Interviewer: The target is a pyridoxamine 5'-phosphate oxidase family protein from Hyphomicrobiales.

Target sequence: MIVRTLSTLECTTVLTMNRLAHLACSQGGQPYIVTINYAYADSHLYAFSLLGKKIEWLRANPLVCVQIHEPAQGRGWRSVVVDGHYEELSNRVGYEAAERHACLLLSRHFDWWEPGGLKPDMPPISDHSPPHVFYRILVEQVSGREARE

Starting minibinder: FSEAYRKFLKLYKDFKKKFKKAKSKKEKKDLINDILKKIDKLDVDYKTEEGQLIALFKVILKRY

Backbone model:
Amino acid sequence: MIVRTLSTLECTTVLTMNRLAHLACSQGGQPYIVTINYAYADSHLYAFSLLGKKIEWLRANPLVCVQIHEPAQGRGWRSVVVDGHYEELSNRVGYEAAERHACLLLSRHFDWWEPGGLKPDMPPISDHSPPHVFYRILVEQVSGREARE
Amino acid sequence: FSEAYRKFLKLYKDFKKKFKKAKSKKEKKDLINDILKKIDKLDVDYKTEEGQLIALFKVILKRY
């Protein structure tokens, strides 16, 4: 196994080409890690969550660490670590376009519709939807490693 | 995988096939309403990653 440091461009490629990440948040020094589905665009990881412990902790402390693991041929892999800052997009004045953008990006993980099928100006169905938020993580620092046979 | 998630994957596969063949916005909305009703009958554990993905799918469909 040969291990090397990834360039910033290579790290960005890993962020762009993947959709599962491990999100670490904390409260009172206690870490908490969950797997999330995300979409990367413009220095942000966009994501969705139902309300719960993770969102309560992120609201109290927006500093996060995010890890993406990408398997490669054989025993090879790439790993990218993001230091970032949580920003909630749902139910916030001035964030309506960003929330729609998050919904659009995440919808591309499902392969049942064509690009452009989502209507950007559709009103949210807040009264009949489960309590949820769309959010993003500003990528403030990125680093990565690669292992090759 | 949970039993609820396996049932969801079957519903999703059927929905994709029908949605691709649908010709009108009304037909697509009818298919969306149908799968939402079927998903609501599943015993989904929304604390799991699979449950979160099902929840996201429902929100996306409701905004279509």

Designer: Every structure and every effect on binding here is a computed prediction, not a measurement.

Interviewer: If the binder's lysine 47 became glutamate, would it lose grip?

Designer: No, its predicted grip tightens, making this the working design. Neither side chain at this loop position touches the target steadily, so contacts don't explain the gain.

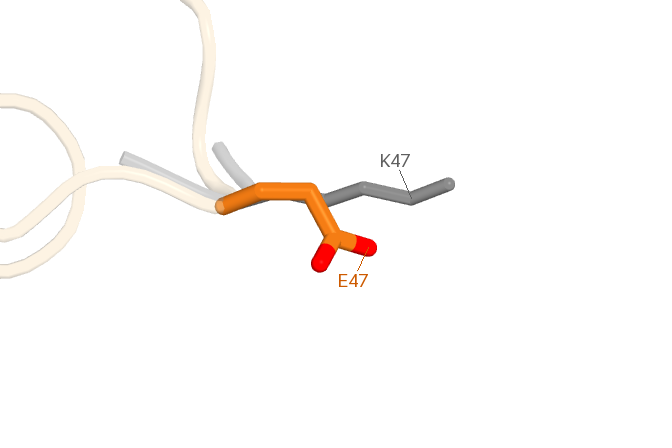
Lysine 47 to glutamate, with the old side chain gray and the new one orange; target residues, blue in the close-ups, are too distant to appear. Here and below, any dashes link polar atoms that lie close in one sampled model; only those that persist from model to model count as bonds in the text.

Interviewer: Does it hold on more tightly with tyrosine 12 to leucine, phenylalanine 15 to tyrosine and lysine 38 to glutamine?

Designer: Yes, in the prediction, and all three carry forward. In the first helix, Leu12 gives up tyrosine's hydrogen bonds to target Asp111 and only grazes Phe110 and Trp112. Position 15 leaves Trp112, and 38, in the second helix, still makes no steady contact. However, binder Phe8, Phe57 and Ile60 gain packing on target Phe110, Trp113 and Leu118, respectively. The helices may settle better, though no single substitution can take the credit.

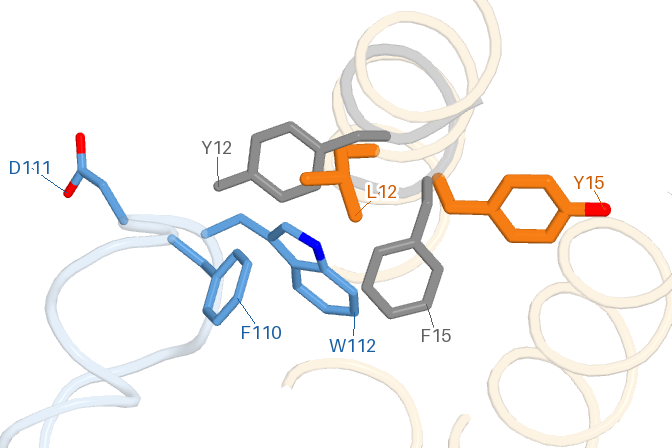
Tyrosine 12 to leucine and phenylalanine 15 to tyrosine, with target Phe110, Asp111 and Trp112.

Interviewer: Is leucine 56 to isoleucine worth synthesizing for tighter binding?

Designer: No, it is predicted to bind far worse. Leu56, in the binder's third helix, packs against target Phe48, Phe110 and Phe134, and isoleucine loses Phe134. Branching nearer the backbone probably gives it the wrong shape for this aromatic cluster.

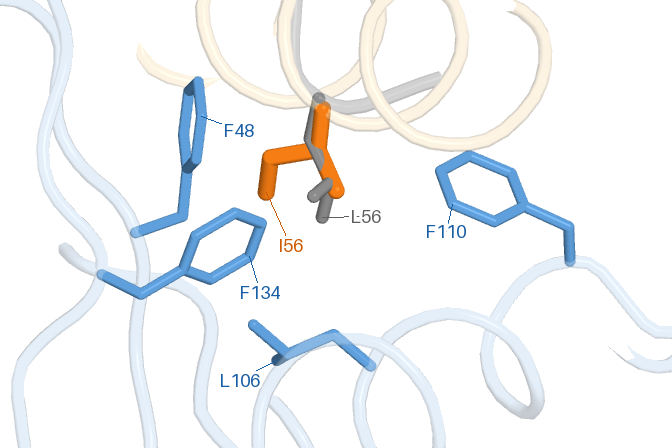
Leucine 56 to isoleucine among target Phe48, Leu106, Phe110 and Phe134.

Interviewer: What happens with leucine 56 to isoleucine, phenylalanine 57 to tyrosine and lysine 62 to arginine together?

Designer: Predicted binding falls steeply. Ile56 again misses target Phe134, and Tyr57 loses Trp113. Arg62 rests on target Asp127, where lysine only brushed the surrounding loop. Isoleucine alone was costly enough that the other substitutions are hard to judge.

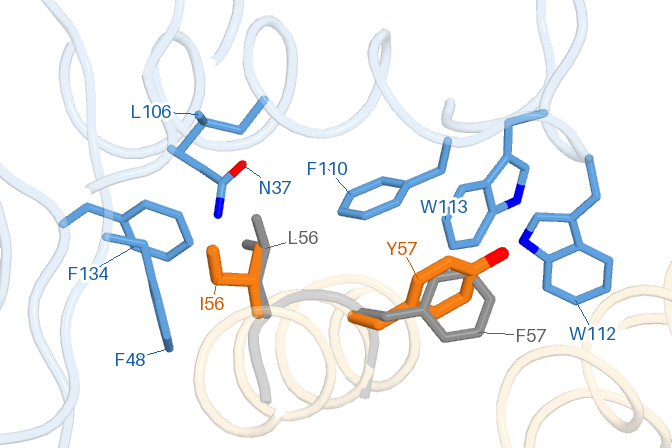
Leucine 56 to isoleucine and phenylalanine 57 to tyrosine, with target Phe48, Phe110, Trp112, Trp113 and Phe134.

Interviewer: Your verdict on valine 59 to leucine: help, hindrance or neither?

Designer: A predicted hindrance. Val59, on the third helix, fits against target Phe48, His132 and Phe134. Leucine loses Phe48, and binder Arg63 loses its salt bridge to target Glu99. The longer side chain may crowd this spot.

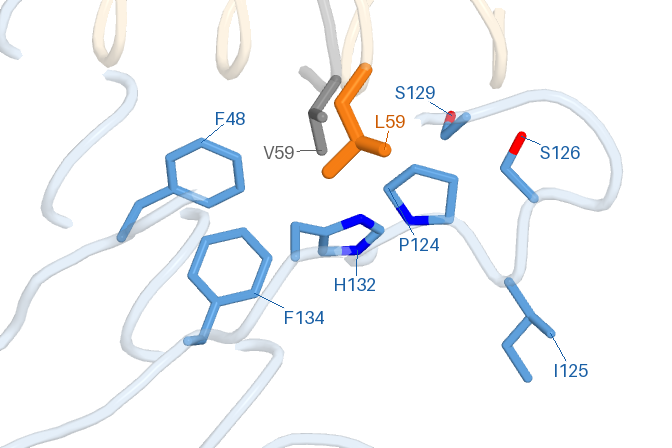
Valine 59 to leucine beside target Phe48, His132 and Phe134.

Interviewer: What does leucine 12 to serine do to affinity?

Designer: Nothing meaningful in the prediction, so leucine stays. Serine trades glancing contacts for hydrogen bonds with target Trp112, while binder Phe8 leaves target Phe110 and binder Phe57 leaves Trp113. The gains and losses may cancel.

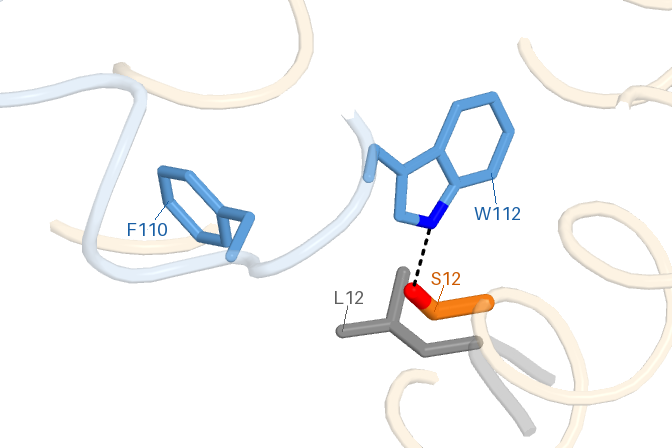
Leucine 12 to serine near target Phe110 and Trp112.

Interviewer: Would lysine 16 to leucine, leucine 53 to tyrosine and arginine 63 to leucine cost it grip?

Designer: Yes, the modelled grip loosens greatly. Lys16's hydrogen bond to the target's Asp111 backbone goes, as does Arg63's salt bridge to Glu99. The leucines touch target Trp113 and Pro120 instead, and Tyr53 swaps Asn37 for His109. Greasy contacts apparently don't replace those polar links, though the blame can't be divided.

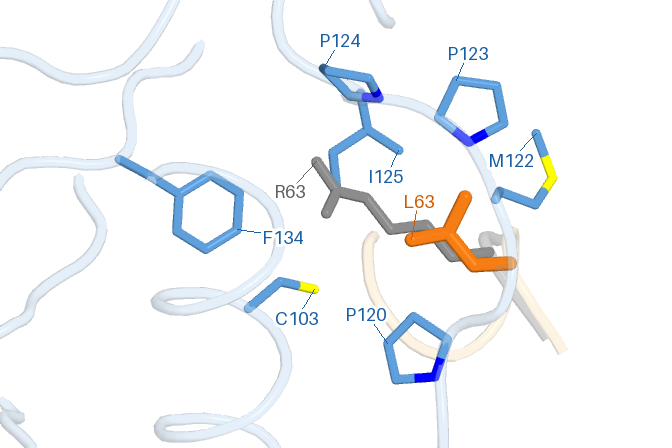
Arginine 63 to leucine, with target Cys103, Pro120 and Phe134.

Interviewer: Does it hold tighter with phenylalanine 19 to serine, isoleucine 60 to leucine and arginine 63 to leucine?

Designer: Seemingly not; its predicted grip loosens. Ser19 lacks the ring that lay on target Trp112. Leu60 gains target Cys103 but loses Trp113 and Leu118, and Leu63 again cannot pair with Glu99. Any of these could contribute.

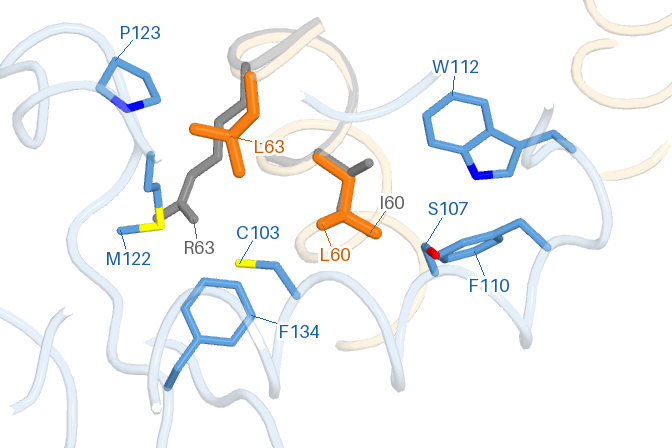
Isoleucine 60 to leucine and arginine 63 to leucine, with target Cys103, Ser107 and Phe110.

Interviewer: Is a variant with tyrosine 46 to leucine, phenylalanine 57 to alanine and leucine 61 to isoleucine worth making?

Designer: No, it is expected to bind worse. Loop residue 46 still meets target Leu50, but Ala57 keeps only Phe110, losing Trp112 and Trp113, and Ile61 also loses Trp112. Thinner packing on those tryptophans is a plausible cause.

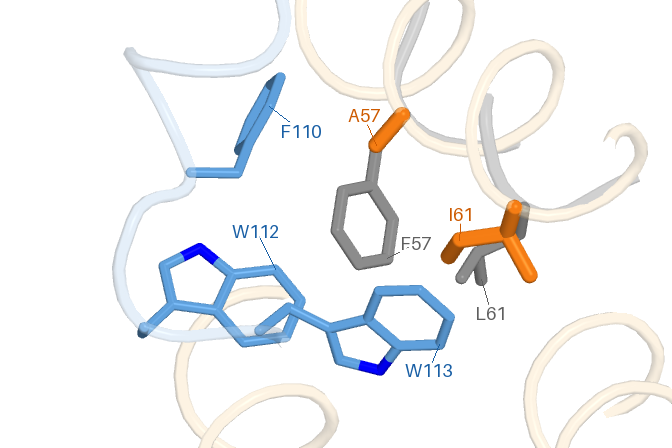
Phenylalanine 57 to alanine and leucine 61 to isoleucine, with target Phe110, Trp112 and Trp113.

Interviewer: What happens with leucine 61 to glutamate?

Designer: Computed binding drops sharply. Leu61, late in the third helix, lies against target Trp112 and Trp113, whereas glutamate just skims Trp113. A negative charge probably sits poorly by these rings, which offer it no positive partner.

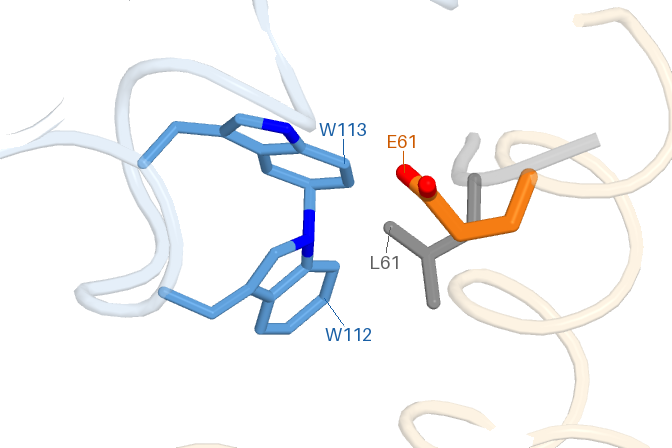
Leucine 61 to glutamate beside target Trp112 and Trp113.

Interviewer: How do you judge lysine 16 to glutamate, alanine 55 to methionine and valine 59 to aspartate?

Designer: A major predicted hindrance, with no reliable placement on the target. Ala55 sat snugly against target Phe48 and Leu50, so methionine may not fit. Asp59 would put charge among aromatic rings, and Glu16 could repel target Asp111. These remain inferences.

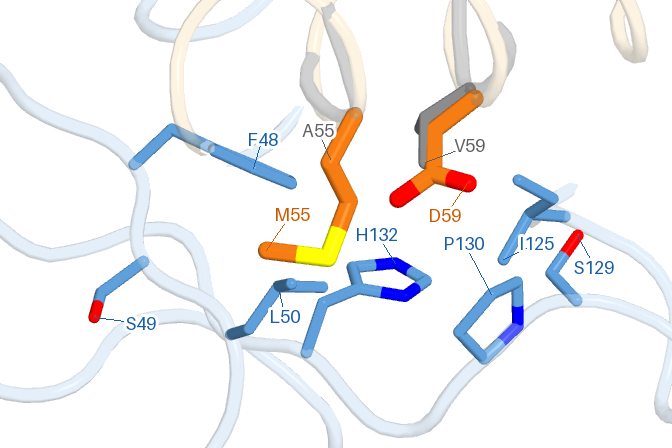
Alanine 55 to methionine and valine 59 to aspartate, laid onto the working design's pose, with target Phe48, Leu50 and His132.

Interviewer: What do leucine 53 to isoleucine, isoleucine 60 to glutamate and leucine 61 to tyrosine do to affinity?

Designer: They lower it greatly in the prediction, and the binder shifts. Ile53 keeps leucine's contacts, and Tyr61 hydrogen-bonds to the target's Trp113 backbone. But Glu60 abandons target Ser107, Phe110, Trp113 and Leu118 for Cys103, and binder Arg63 loses its salt bridge. I suspect the charge at 60, in a largely hydrophobic site.

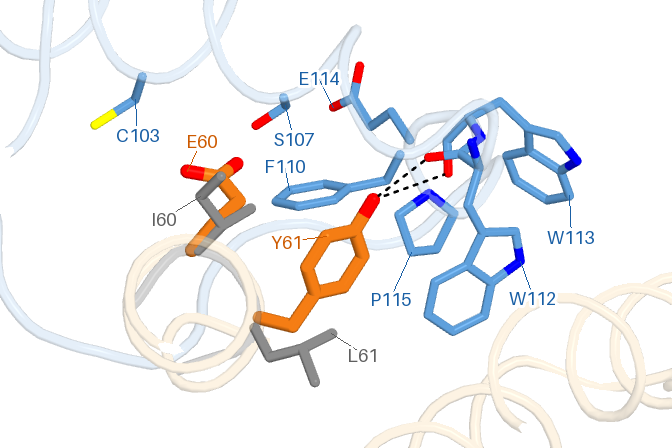
Leucine 61 to tyrosine and isoleucine 60 to glutamate, with target Cys103, Phe110, Trp112 and Trp113.

Interviewer: Would leucine 12 to phenylalanine, valine 44 to isoleucine and leucine 56 to valine loosen its grip?

Designer: Yes, the predicted grip is far weaker, and the docking becomes uncertain. Binder Leu12 touched the target only lightly and Val44 not steadily, so Val56 is my suspect. It branches early like isoleucine and has even less bulk to offer the target's phenylalanines.

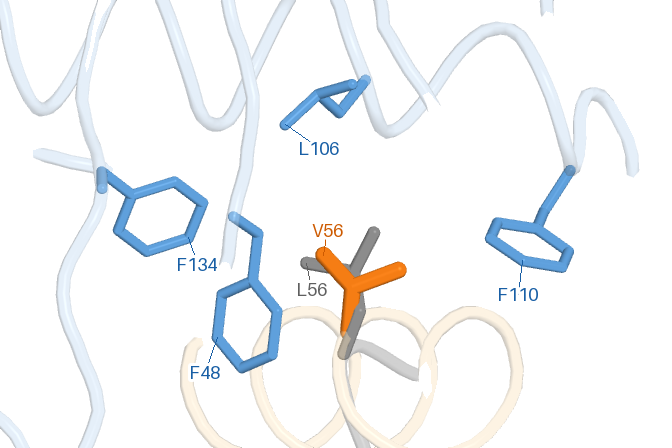
Leucine 56 to valine, with target Phe48, Leu106, Phe110 and Phe134.

Interviewer: Does it hold tighter with glutamine 52 to glutamate, leucine 53 to glutamine and leucine 61 to glycine?

Designer: Seemingly yes; predicted binding improves, and this becomes the working design. Glu52, in the third helix, keeps glutamine's packing and hydrogen bond with target Leu50, and adds a hydrogen bond to Ser49 and a salt bridge to Lys54. Gln53 keeps target Asn37 but loses Phe110. Gly61 hardly touches the target, while binder Ile32 now reaches Trp112. The salt bridge is an appealing explanation, but isn't isolated. Since glycine is tolerated here, glutamate's trouble at 61 may have been its charge more than the missing leucine.

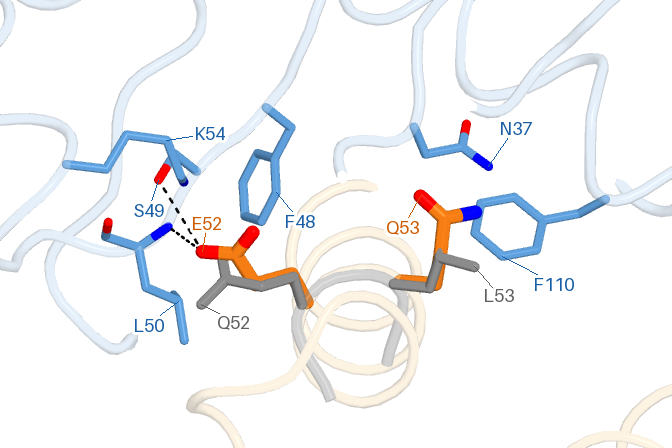
Glutamine 52 to glutamate and leucine 53 to glutamine, with target Asn37, Ser49, Leu50 and Lys54.

Interviewer: Is lysine 62 to asparagine worth synthesizing?

Designer: No, it is predicted to bind worse. Both side chains hydrogen-bond to target Ser129, and contacts farther away are both gained and lost, so the cause is unclear.

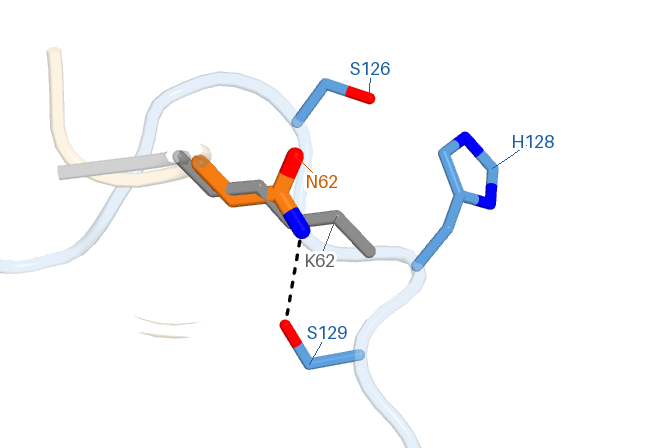
Lysine 62 to asparagine near target Ser126, His128 and Ser129.

Interviewer: What happens with tyrosine 46 to glutamate, glutamate 52 to tyrosine and isoleucine 60 to serine?

Designer: Predicted binding plunges, and no trustworthy complex emerges. Binder Tyr46 packed on target Leu50, Glu52 paired with Lys54, and Ile60 nestled among Phe110, Trp113 and Leu118. Tyrosine cannot make that salt bridge, and small, polar serine would probably leave a gap.

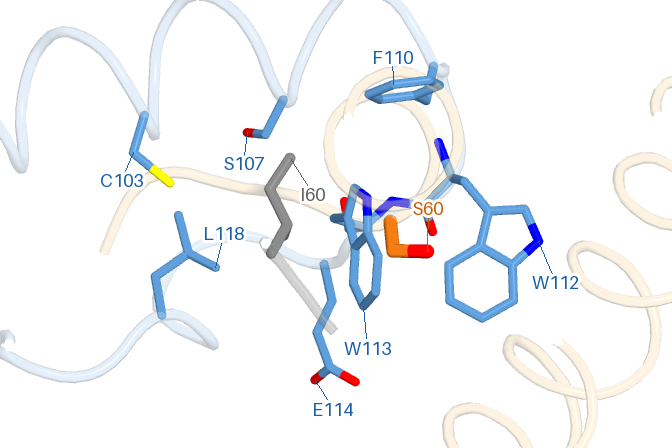
Isoleucine 60 to serine, laid onto the working design's pose, with target Phe110, Trp113 and Leu118.

Interviewer: Your verdict on glutamine 53 to arginine, leucine 56 to valine and arginine 63 to phenylalanine?

Designer: A large hindrance in the prediction, without a dependable pose. The variant replaces the glutamine against target Asn37, shortens the side chain in the aromatic cluster and removes Glu99's charged partner. The last two echo earlier losses, but neither is isolated.

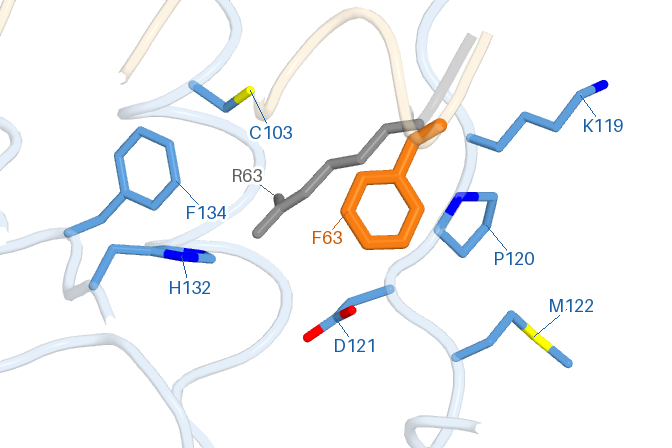
Arginine 63 to phenylalanine, laid onto the working design's pose, with target Cys103, His132 and Phe134.

Interviewer: Which design is best overall?

Designer: The working design, predicted to bind far better than the start, with a confidently modelled interface. Its new residues are Leu12, Tyr15, Gln38, Glu47, Glu52, Gln53 and Gly61.

Final sequence: FSEAYRKFLKLLKDYKKKFKKAKSKKEKKDLINDILKQIDKLDVDYETEEGEQIALFKVIGKRY

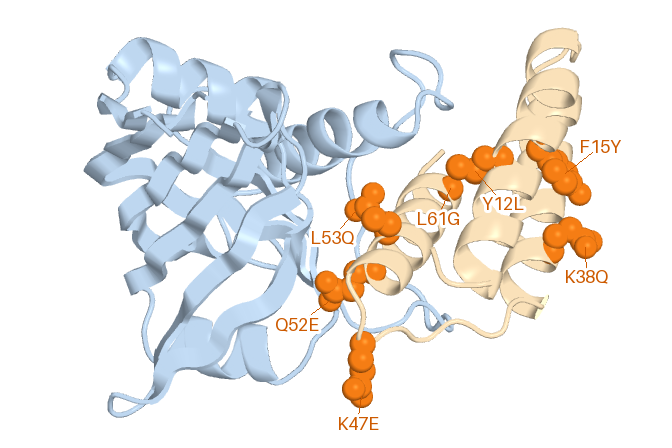
The final complex, with the target pale blue, the binder pale orange and the changed side chains as orange spheres.

Interviewer: What does this target want from a binder?

Designer: The predictions favor a helix with closely fitted hydrophobic side chains. Binder Leu56 and Val59, against the target's phenylalanines, have the clearest support, since even similar replacements fare worse. Grouped substitutions suggest keeping small Ala55, aromatic Phe57 and hydrophobic Ile60, the last two against target Phe110 and Trp113.

Around that core, the predictions favor matched polar partners: binder Glu52 with target Lys54, Arg63 with Glu99, Lys16 with Asp111, and Lys62 near Ser129. Position 12 accepts leucine or serine. They argue against early-branching side chains at 56, extra length at 59, and negative charge at 61 and probably 59 and 60.